Mutations in a minibinder for a DUF1285 domain-containing protein

The target is a DUF1285 domain-containing protein from Pseudomonadota.

Target sequence: MMNDQDTHAGGAAGSGKAAAHDRAFKELRQPTPQEFDIRIAADGSWYHEGGLIGRPALVKLFSTVLRREADGSYWLVTPVERGRIEVEDAPFIITALAVSGAGEAQQLTFRTNVDDEVHLGPGNPLAMRMPSQGGEDLRPYIMVRDGLEALVARPVFYELAEMSQPGPDGLLGVWSGGAFFALEGEDR

Starting binder sequence: QLTIKDALKMGEKLAEEFVKSFLGDDDDDDDEEDKKILRFAISFFAKAFALALLKMEEEEEKKKQ

Co-folded model of the target and the binder:
Amino acid sequence: MMNDQDTHAGGAAGSGKAAAHDRAFKELRQPTPQEFDIRIAADGSWYHEGGLIGRPALVKLFSTVLRREADGSYWLVTPVERGRIEVEDAPFIITALAVSGAGEAQQLTFRTNVDDEVHLGPGNPLAMRMPSQGGEDLRPYIMVRDGLEALVARPVFYELAEMSQPGPDGLLGVWSGGAFFALEGEDR
Amino acid sequence: QLTIKDALKMGEKLAEEFVKSFLGDDDDDDDEEDKKILRFAISFFAKAFALALLKMEEEEEKKKQ
Repeated sequence: MMNDQDTHAGGAAGSGKAAAHDRAFKELRQPTPQEFDIRIAADGSWYHEGGLIGRPALVKLFSTVLRREADGSYWLVTPVERGRIEVEDAPFIITALAVSGAGEAQQLTFRTNVDDEVHLGPGNPLAMRMPSQGGEDLRPYIMVRDGLEALVARPVFYELAEMSQPGPDGLLGVWSGGAFFALEGEDR
Repeated sequence: QLTIKDALKMGEKLAEEFVKSFLGDDDDDDDEEDKKILRFAISFFAKAFALALLKMEEEEEKKKQ
């Protein structure tokens, strides 16, 4: 991709200082989008050019610059370049659960495969949905940040199911962060 | 004057030097897939680092006004 050199000028509007600043800034501005041969498999493993990325520190580092665009596509982004990557289902996996408090004060805290903590609640909700690559069963996903979800691994889901109870609408689920999260779909 | 193209070129040179210095080159026992991802990662992040350095130089010039 030799889109070389074609950093285009922006619009003409603005005050004299704003216009001059804007023109200078455009020469340092937005990187040309690329595609990287990187894939996050449905099990959370990362691959580069078909080879497993076997260093957890690298996976964690790349995860810090992972972004999801409004159209649902995934990118690794820095101020100087960005490249689209492939994500088979969700970019993160929930690998552990910790419980604190009880009743309405219960807080469920999850840990991802990239060593982030996520507090289940209205800001980081859990939803049952079909995996992106298809399947027969709804699976539990937690919103980590900005459209980036984590699939709850089966052992952790079994832990959630064991502590579940009927909620306000009769579905089984769990309380966390002052909210109830169903662990089953409404329609069967 | 200073452009994203300049930052990319500086970052590529920095990445090249990091690879020579930190990864070595004697491939004696090694996982070429591991070296490929390390080279990619070093290059990817070194380019961002180069831009940060250029911006720091611009801020220093502004302080001298």

All structures and binding effects described here are computed, and none is measured.

Trial 1. In simulations of the complex, the p.Ala41Gln, p.Ala48Leu variant is predicted to bind far less favorably than the starting design. In the binder's second helix, Ala41 originally rests against target Phe62 and Ala48 against target Thr78. The variant has no reliable pose. A polar amide beside an aromatic ring, or extra bulk at position 48, could be responsible. The starting binder remains the working design.

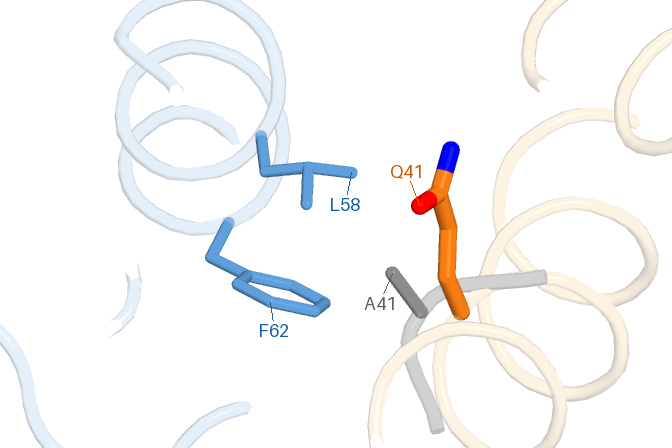
p.Ala41Gln near target Leu58 and Phe62, with the old side chain gray, the new one orange and target residues blue. Each close-up shows one of several predicted models, with close polar atoms joined by dashes; the discussion ignores those that don't recur across predictions.

Trial 2. With p.Lys5Glu and p.Ala41Met, predicted affinity falls far below that of the working design, and both are discarded. Binder Lys5, in the first helix, has no stable target contact, which makes the replacement of Ala41 beside target Phe62 the likelier cause. Methionine may fit poorly despite being hydrophobic, but no dependable pose emerges to show this.

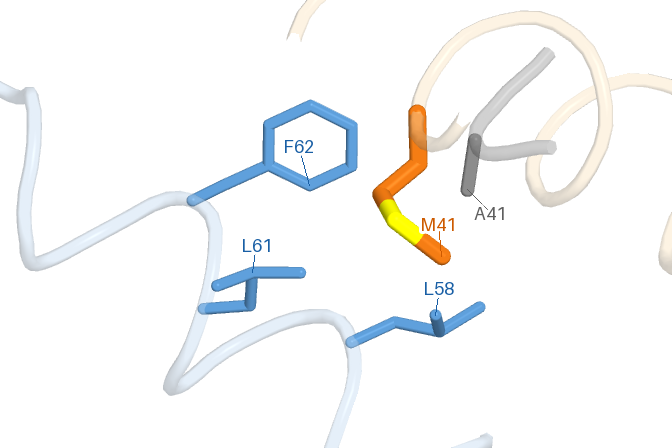
p.Ala41Met near target Leu58, Leu61 and Phe62.

Trial 3. The p.Lys36Leu, p.Phe44Tyr, p.Glu58Asp variant is dropped, as it is predicted to bind far worse. Binder Lys36 forms a salt bridge with target Glu49, which leucine cannot do. Binder Phe44 lies among target Phe36, Phe62, Leu76, Thr78 and Glu81, where an added hydroxyl may be hard to accommodate. Binder Glu58 has no steady partner. The variant's placement is uncertain, leaving the cause unresolved.

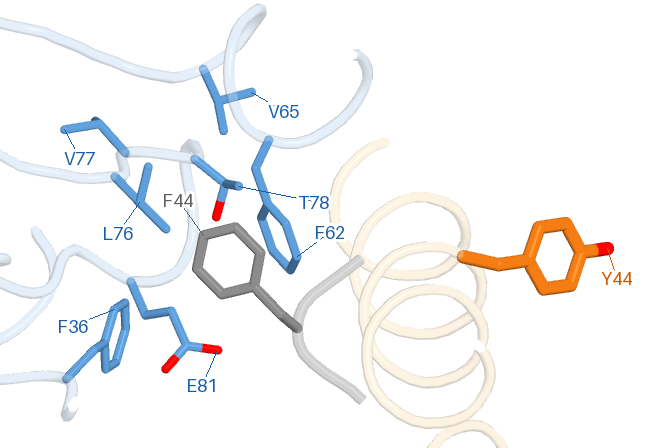
p.Phe44Tyr laid onto the earlier pose, among target Phe36, Phe62, Leu76, Thr78 and Glu81.

Trial 4. With p.Glu33Val and p.Phe45Ile, the modelled association seems to deteriorate sharply, so neither is kept. Binder Val33 packs against target Gly51, which the glutamate only grazes. However, where binder Phe45 spans target Leu61, Phe62 and Val65, isoleucine reaches only Leu61, and the pose shifts. The branched side chain probably covers this hydrophobic patch less well than a broad ring.

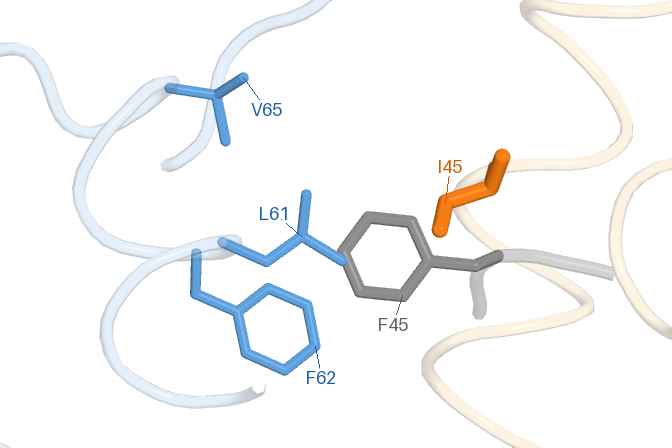
p.Phe45Ile near target Leu61, Phe62 and Val65.

Trial 5. For p.Leu2Arg and p.Lys5Thr, the computed change in binding is negligible, and the working design stands. Neither of these N-terminal binder positions touches the target steadily, before or after mutation, which probably explains the tolerance. Nearby, binder Ile4 exchanges target Arg29 for Ala24.

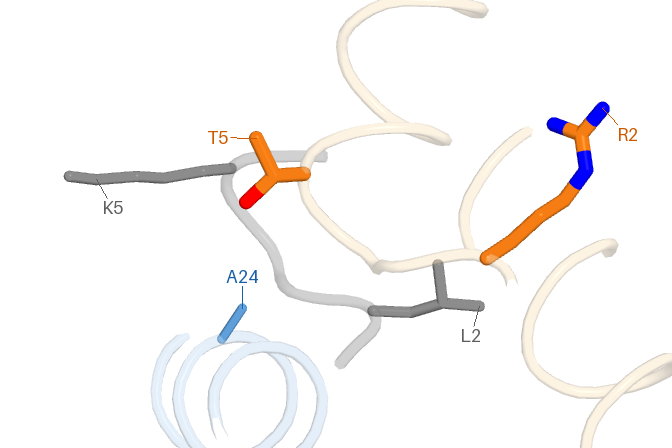
p.Lys5Thr and p.Leu2Arg with target Ala24, the old binder laid onto the new pose.

Trial 6. The mutations are p.Leu2Ala, p.Ile37Val and p.Lys47Arg, and the predicted hold on the target is looser. Binder position 2 still makes no lasting contact, and Arg47 preserves the salt bridge to target Glu81. Binder Val37 retains target His48, Ile53 and Leu58 but loses Phe62 as the pose moves. That loss is a plausible cause, though it is not isolated. None of the mutations is retained.

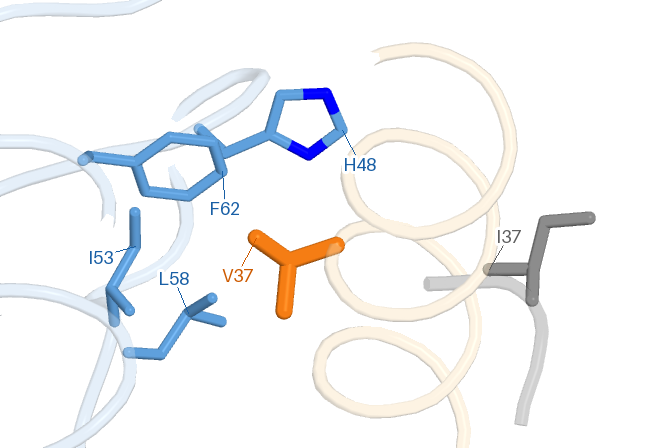
p.Ile37Val with target His48, Ile53, Leu58 and Phe62, the old binder laid onto the new pose.

Trial 7. In simulations, the p.Phe44Arg, p.Phe45Met variant is predicted to bind less favorably than the working design and is set aside. Binder Arg44 forms a salt bridge with target Glu81 and still meets Phe36, but gives up Phe62, Leu76 and Thr78. Binder Met45 keeps only target Leu61, as isoleucine does in trial 4. The pose shifts, and the new charge pair apparently fails to repay the packing lost with both rings.

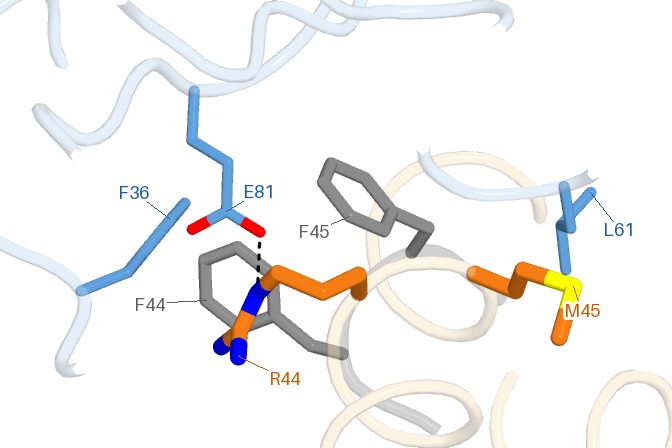
p.Phe44Arg and p.Phe45Met with target Phe36, Leu61 and Glu81, the old binder laid onto the new pose.

Trial 8. With p.Leu38Tyr and p.Phe44Tyr, predicted affinity decreases greatly, and the pair is rejected. Binder Tyr44 keeps the contacts of phenylalanine and adds hydrogen bonds to the backbone of target Leu76 and Val77. Binder Tyr38, however, loses the packing of leucine against target Arg55 and Leu58. In the shifted pose, binder Phe45 also leaves target Phe62, and binder Ala48 leaves target Thr78. Either tyrosine may displace the helix, so the added hydrogen bonds are no assurance of a better fit.

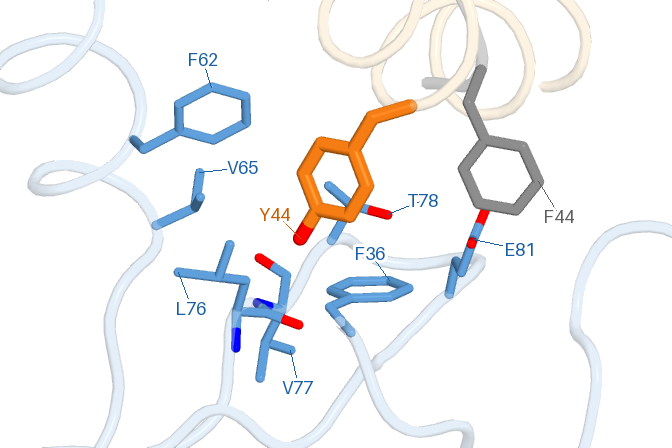
p.Phe44Tyr with target Phe36, Phe62, Leu76, Val77, Thr78 and Glu81, the old binder laid onto the new pose.

Trial 9. The p.Phe40Met, p.Phe45Gln variant is dropped, with far worse predicted binding. Binder Phe40 normally sits against target Phe36, Ile38, His48 and Phe62, while binder Phe45 covers the patch around target Leu61. No convincing pose is found. Exchanging these rings for a flexible chain and a polar amide probably undermines the hydrophobic center of the interface.

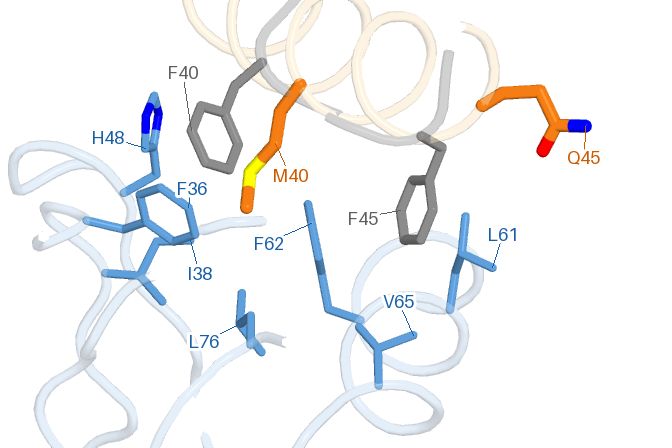
p.Phe40Met and p.Phe45Gln laid onto the earlier pose, near target Phe36, Ile38, His48, Leu61, Phe62 and Val65.

Trial 10. With p.Lys36Asp and p.Leu38Ala, the modelled association seems to hold, and the working design is unchanged. Binder Asp36 loses the salt bridge to target Glu49 and only brushes His48, while binder Ala38 scarcely reaches target Leu58. The pose shifts, bringing binder Phe18 and Phe22 onto target Leu61. These contacts may offset the losses, or the original side chains may contribute little.

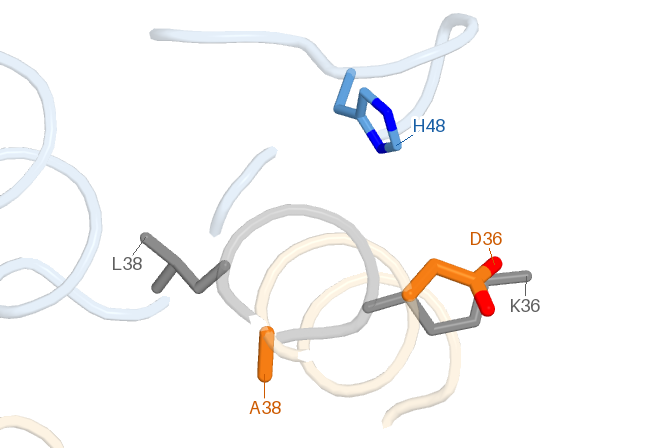
p.Leu38Ala and p.Lys36Asp with target His48, the old binder laid onto the new pose.

Trial 11. For p.Ile37Tyr and p.Ala41Tyr, the computed change in binding is a large decrease, and neither is adopted. The original binder residues lie a helical turn apart and both touch target Phe62, with Ile37 also meeting target His48, Ile53 and Leu58. Two large rings probably overcrowd this surface, although the variant yields no trustworthy pose.

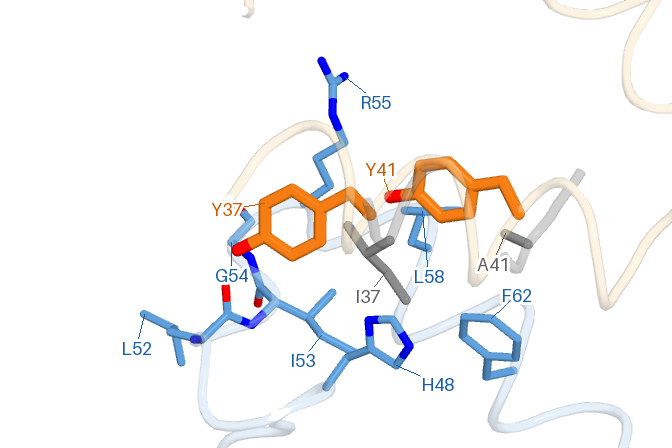
p.Ile37Tyr and p.Ala41Tyr laid onto the earlier pose, near target His48, Ile53, Leu58 and Phe62.

Trial 12. The mutations are p.Ile4Leu, p.Met10Glu and p.Leu51Tyr, and the predicted hold on the target is tighter. Binder Tyr51 keeps the contacts of leucine with target Pro79 and Val80 and extends to Phe25 and Leu28. Binder Leu4 retains target Leu28 and trades Arg29 for Ala24 and Glu27. Binder position 10 has no steady contact in either form. The pose shifts, placing binder Phe18 and Phe22 on target Leu61. Broader packing against the target helix bearing Phe25 plausibly explains the gain, though no single mutation can be credited. All three enter the working design.

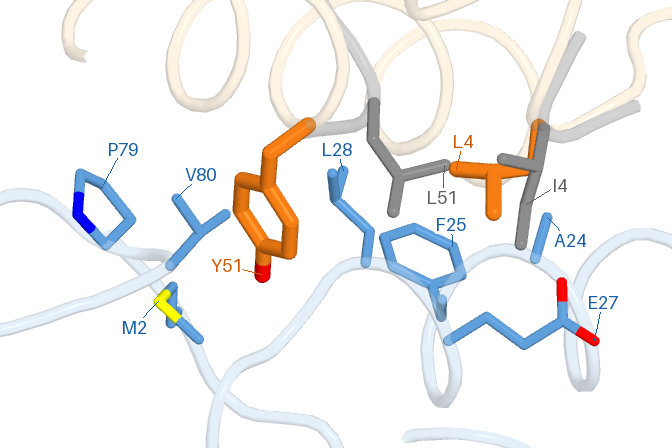
p.Leu51Tyr and p.Ile4Leu with target Ala24, Phe25, Glu27, Leu28, Pro79 and Val80, the old binder laid onto the new pose.

Trial 13. In simulations, the p.Ile37Ser, p.Ala41Leu variant is predicted to bind more favorably than the working design and replaces it. Binder Ser37 hydrogen-bonds to target His48 and still touches Ile53 and Phe62, but releases Leu58. Binder Leu41 picks up target Leu58 and Leu61 while keeping Phe62. The backbone of target Arg55 also gains a hydrogen bond from binder Asp34. Shrinking position 37 may make room at position 41, where glutamine, methionine and tyrosine each have a bulkier neighbor in earlier trials. The altered pose from trial 12 could also contribute.

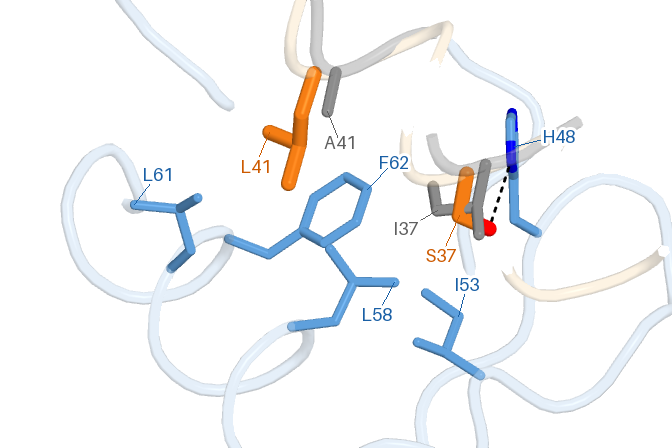
p.Ile37Ser and p.Ala41Leu with target His48, Ile53, Leu58, Leu61 and Phe62.

Trial 14. With p.Glu33Thr and p.Leu38Ile, predicted affinity increases relative to the working design, and both are carried forward. Binder Thr33 settles against target Gly51, Leu52 and Ile53, a loop that the glutamate only skims. Binder Ile38 packs against target Leu58, which the leucine by now hardly reaches. Binder Ser37 loses target Ile53. These compact, branched side chains appear to fit more closely, although their separate contributions are unknown.

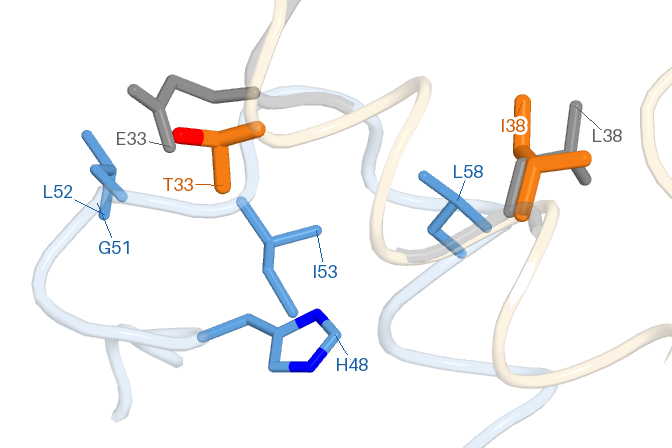
p.Glu33Thr and p.Leu38Ile with target His48, Gly51, Leu52, Ile53 and Leu58.

Trial 15. The p.Gln1Met, p.Leu23Ala variant is dropped, since its expected binding is far worse. Binder Leu23, in the first helix, packs against target Arg55, Ala57 and Leu58 and makes a backbone hydrogen bond to Arg55. Alanine leaves only a glancing contact with Arg55. Binder Met1 loses the faint contact of glutamine with target Lys17. Binder Phe18 and Val19 also leave target Leu61, and binder Phe22 leaves target Lys60. Leu23 may anchor this helix, but an effect of Met1 cannot be excluded.

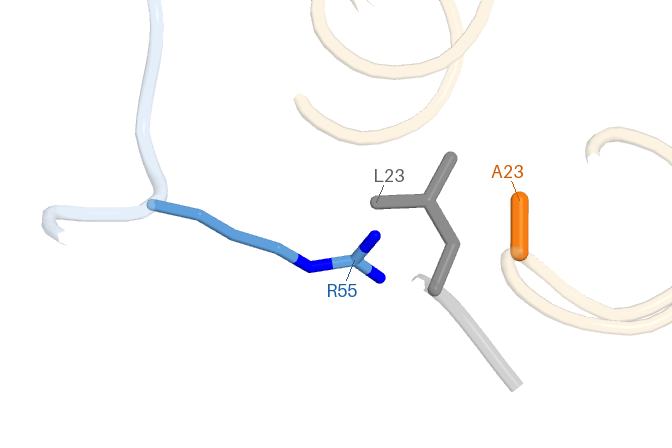
p.Leu23Ala with target Arg55, the old binder laid onto the new pose.

Trial 16. With p.Gln1Met, p.Phe44Met and p.Glu58Gln, the modelled association seems to deteriorate greatly, and the working design stands. Binder Met44 retains target Thr78 and Glu81 but loses Phe36, Val65, Leu76 and Val77. Binder Met1 and Gln58 make no steady contacts, replacing light touches on target Lys17 and on target His21 and Phe25, respectively. The first helix loses the same contacts with target Leu61 and Lys60 as in trial 15, which casts suspicion on the shared Met1.

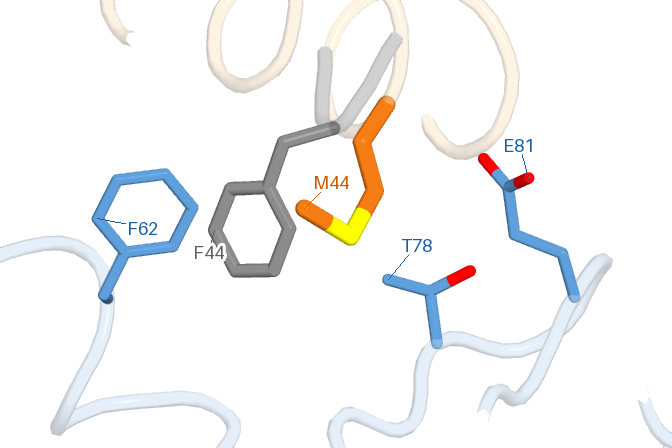
p.Phe44Met with target Phe62, Thr78 and Glu81, the old binder laid onto the new pose.

Trial 17. For p.Phe44Met, p.Glu57Asp and p.Glu58Gln, computed binding is about unchanged, and the mutations are not kept. Binder Met44 touches target Phe36, Thr78 and Glu81, still covering less than phenylalanine. Binder Asp57 hydrogen-bonds to target His21, which the glutamate only brushes, and binder Gln58 packs against target His21 and Phe25. Met44 and Gln58 therefore do not by themselves account for trial 16. Either Met1 is harmful there or Asp57 compensates here, and both may apply.

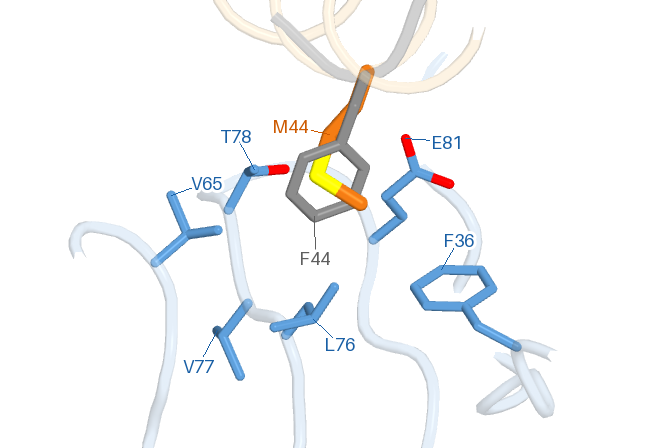
p.Phe44Met with target Phe36, Val65, Leu76, Val77, Thr78 and Glu81.

The best design overall comes from trial 14 and is predicted to bind far better than the starting binder, with a confidently modelled interface. It carries p.Ile4Leu, p.Met10Glu, p.Glu33Thr, p.Ile37Ser, p.Leu38Ile, p.Ala41Leu and p.Leu51Tyr.

Final binder sequence: QLTLKDALKEGEKLAEEFVKSFLGDDDDDDDETDKKSIRFLISFFAKAFAYALLKMEEEEEKKKQ

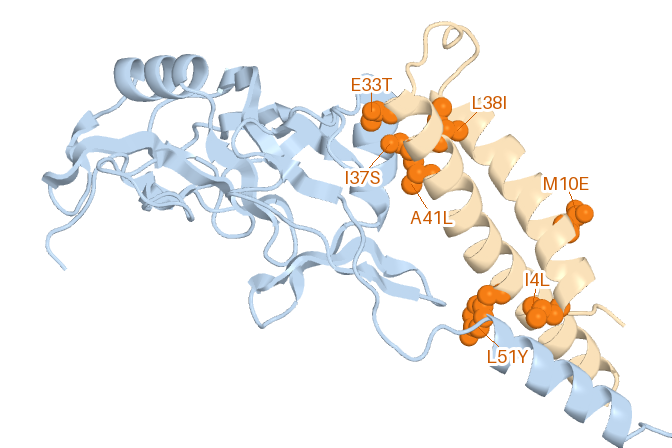
The whole final complex, with the target pale blue, the binder pale orange and side chains that differ from the start as orange spheres.

The predictions favor a hydrophobic face on the binder's second helix. Phenylalanines at binder positions 40, 44 and 45 cover the target surface formed by Phe36, Leu61, Phe62, Val65 and Leu76, although methionine at 44 is tolerated in one combination. Binder Leu41 paired with a small, hydrogen-bonding Ser37 suits target Leu61, Phe62 and His48. Compact, branched residues at binder positions 33 and 38 fit the target's Gly51 loop and Leu58, and a tyrosine at binder position 51 links target Phe25 and Leu28 with Pro79 and Val80.

The favored first helix adds nonpolar packing, with binder Leu4 on target Leu28, binder Phe18, Val19 and Phe22 on target Leu61, and binder Leu23 beside target Arg55 and Leu58. Salt bridges join binder Asp30, Lys36 and Lys47 to target Arg55, Glu49 and Glu81, respectively, though the Lys36 bridge appears dispensable in one variant.

The predictions disfavor combinations that replace binder Phe45, trade central packing for polar contacts, place tyrosine at 37, 38, 41 or 44, shorten Leu23 or introduce Met1. Enlarging position 41 is favored only in the variant that also shrinks position 37. Because every trial combines mutations, these preferences for individual positions remain inferences.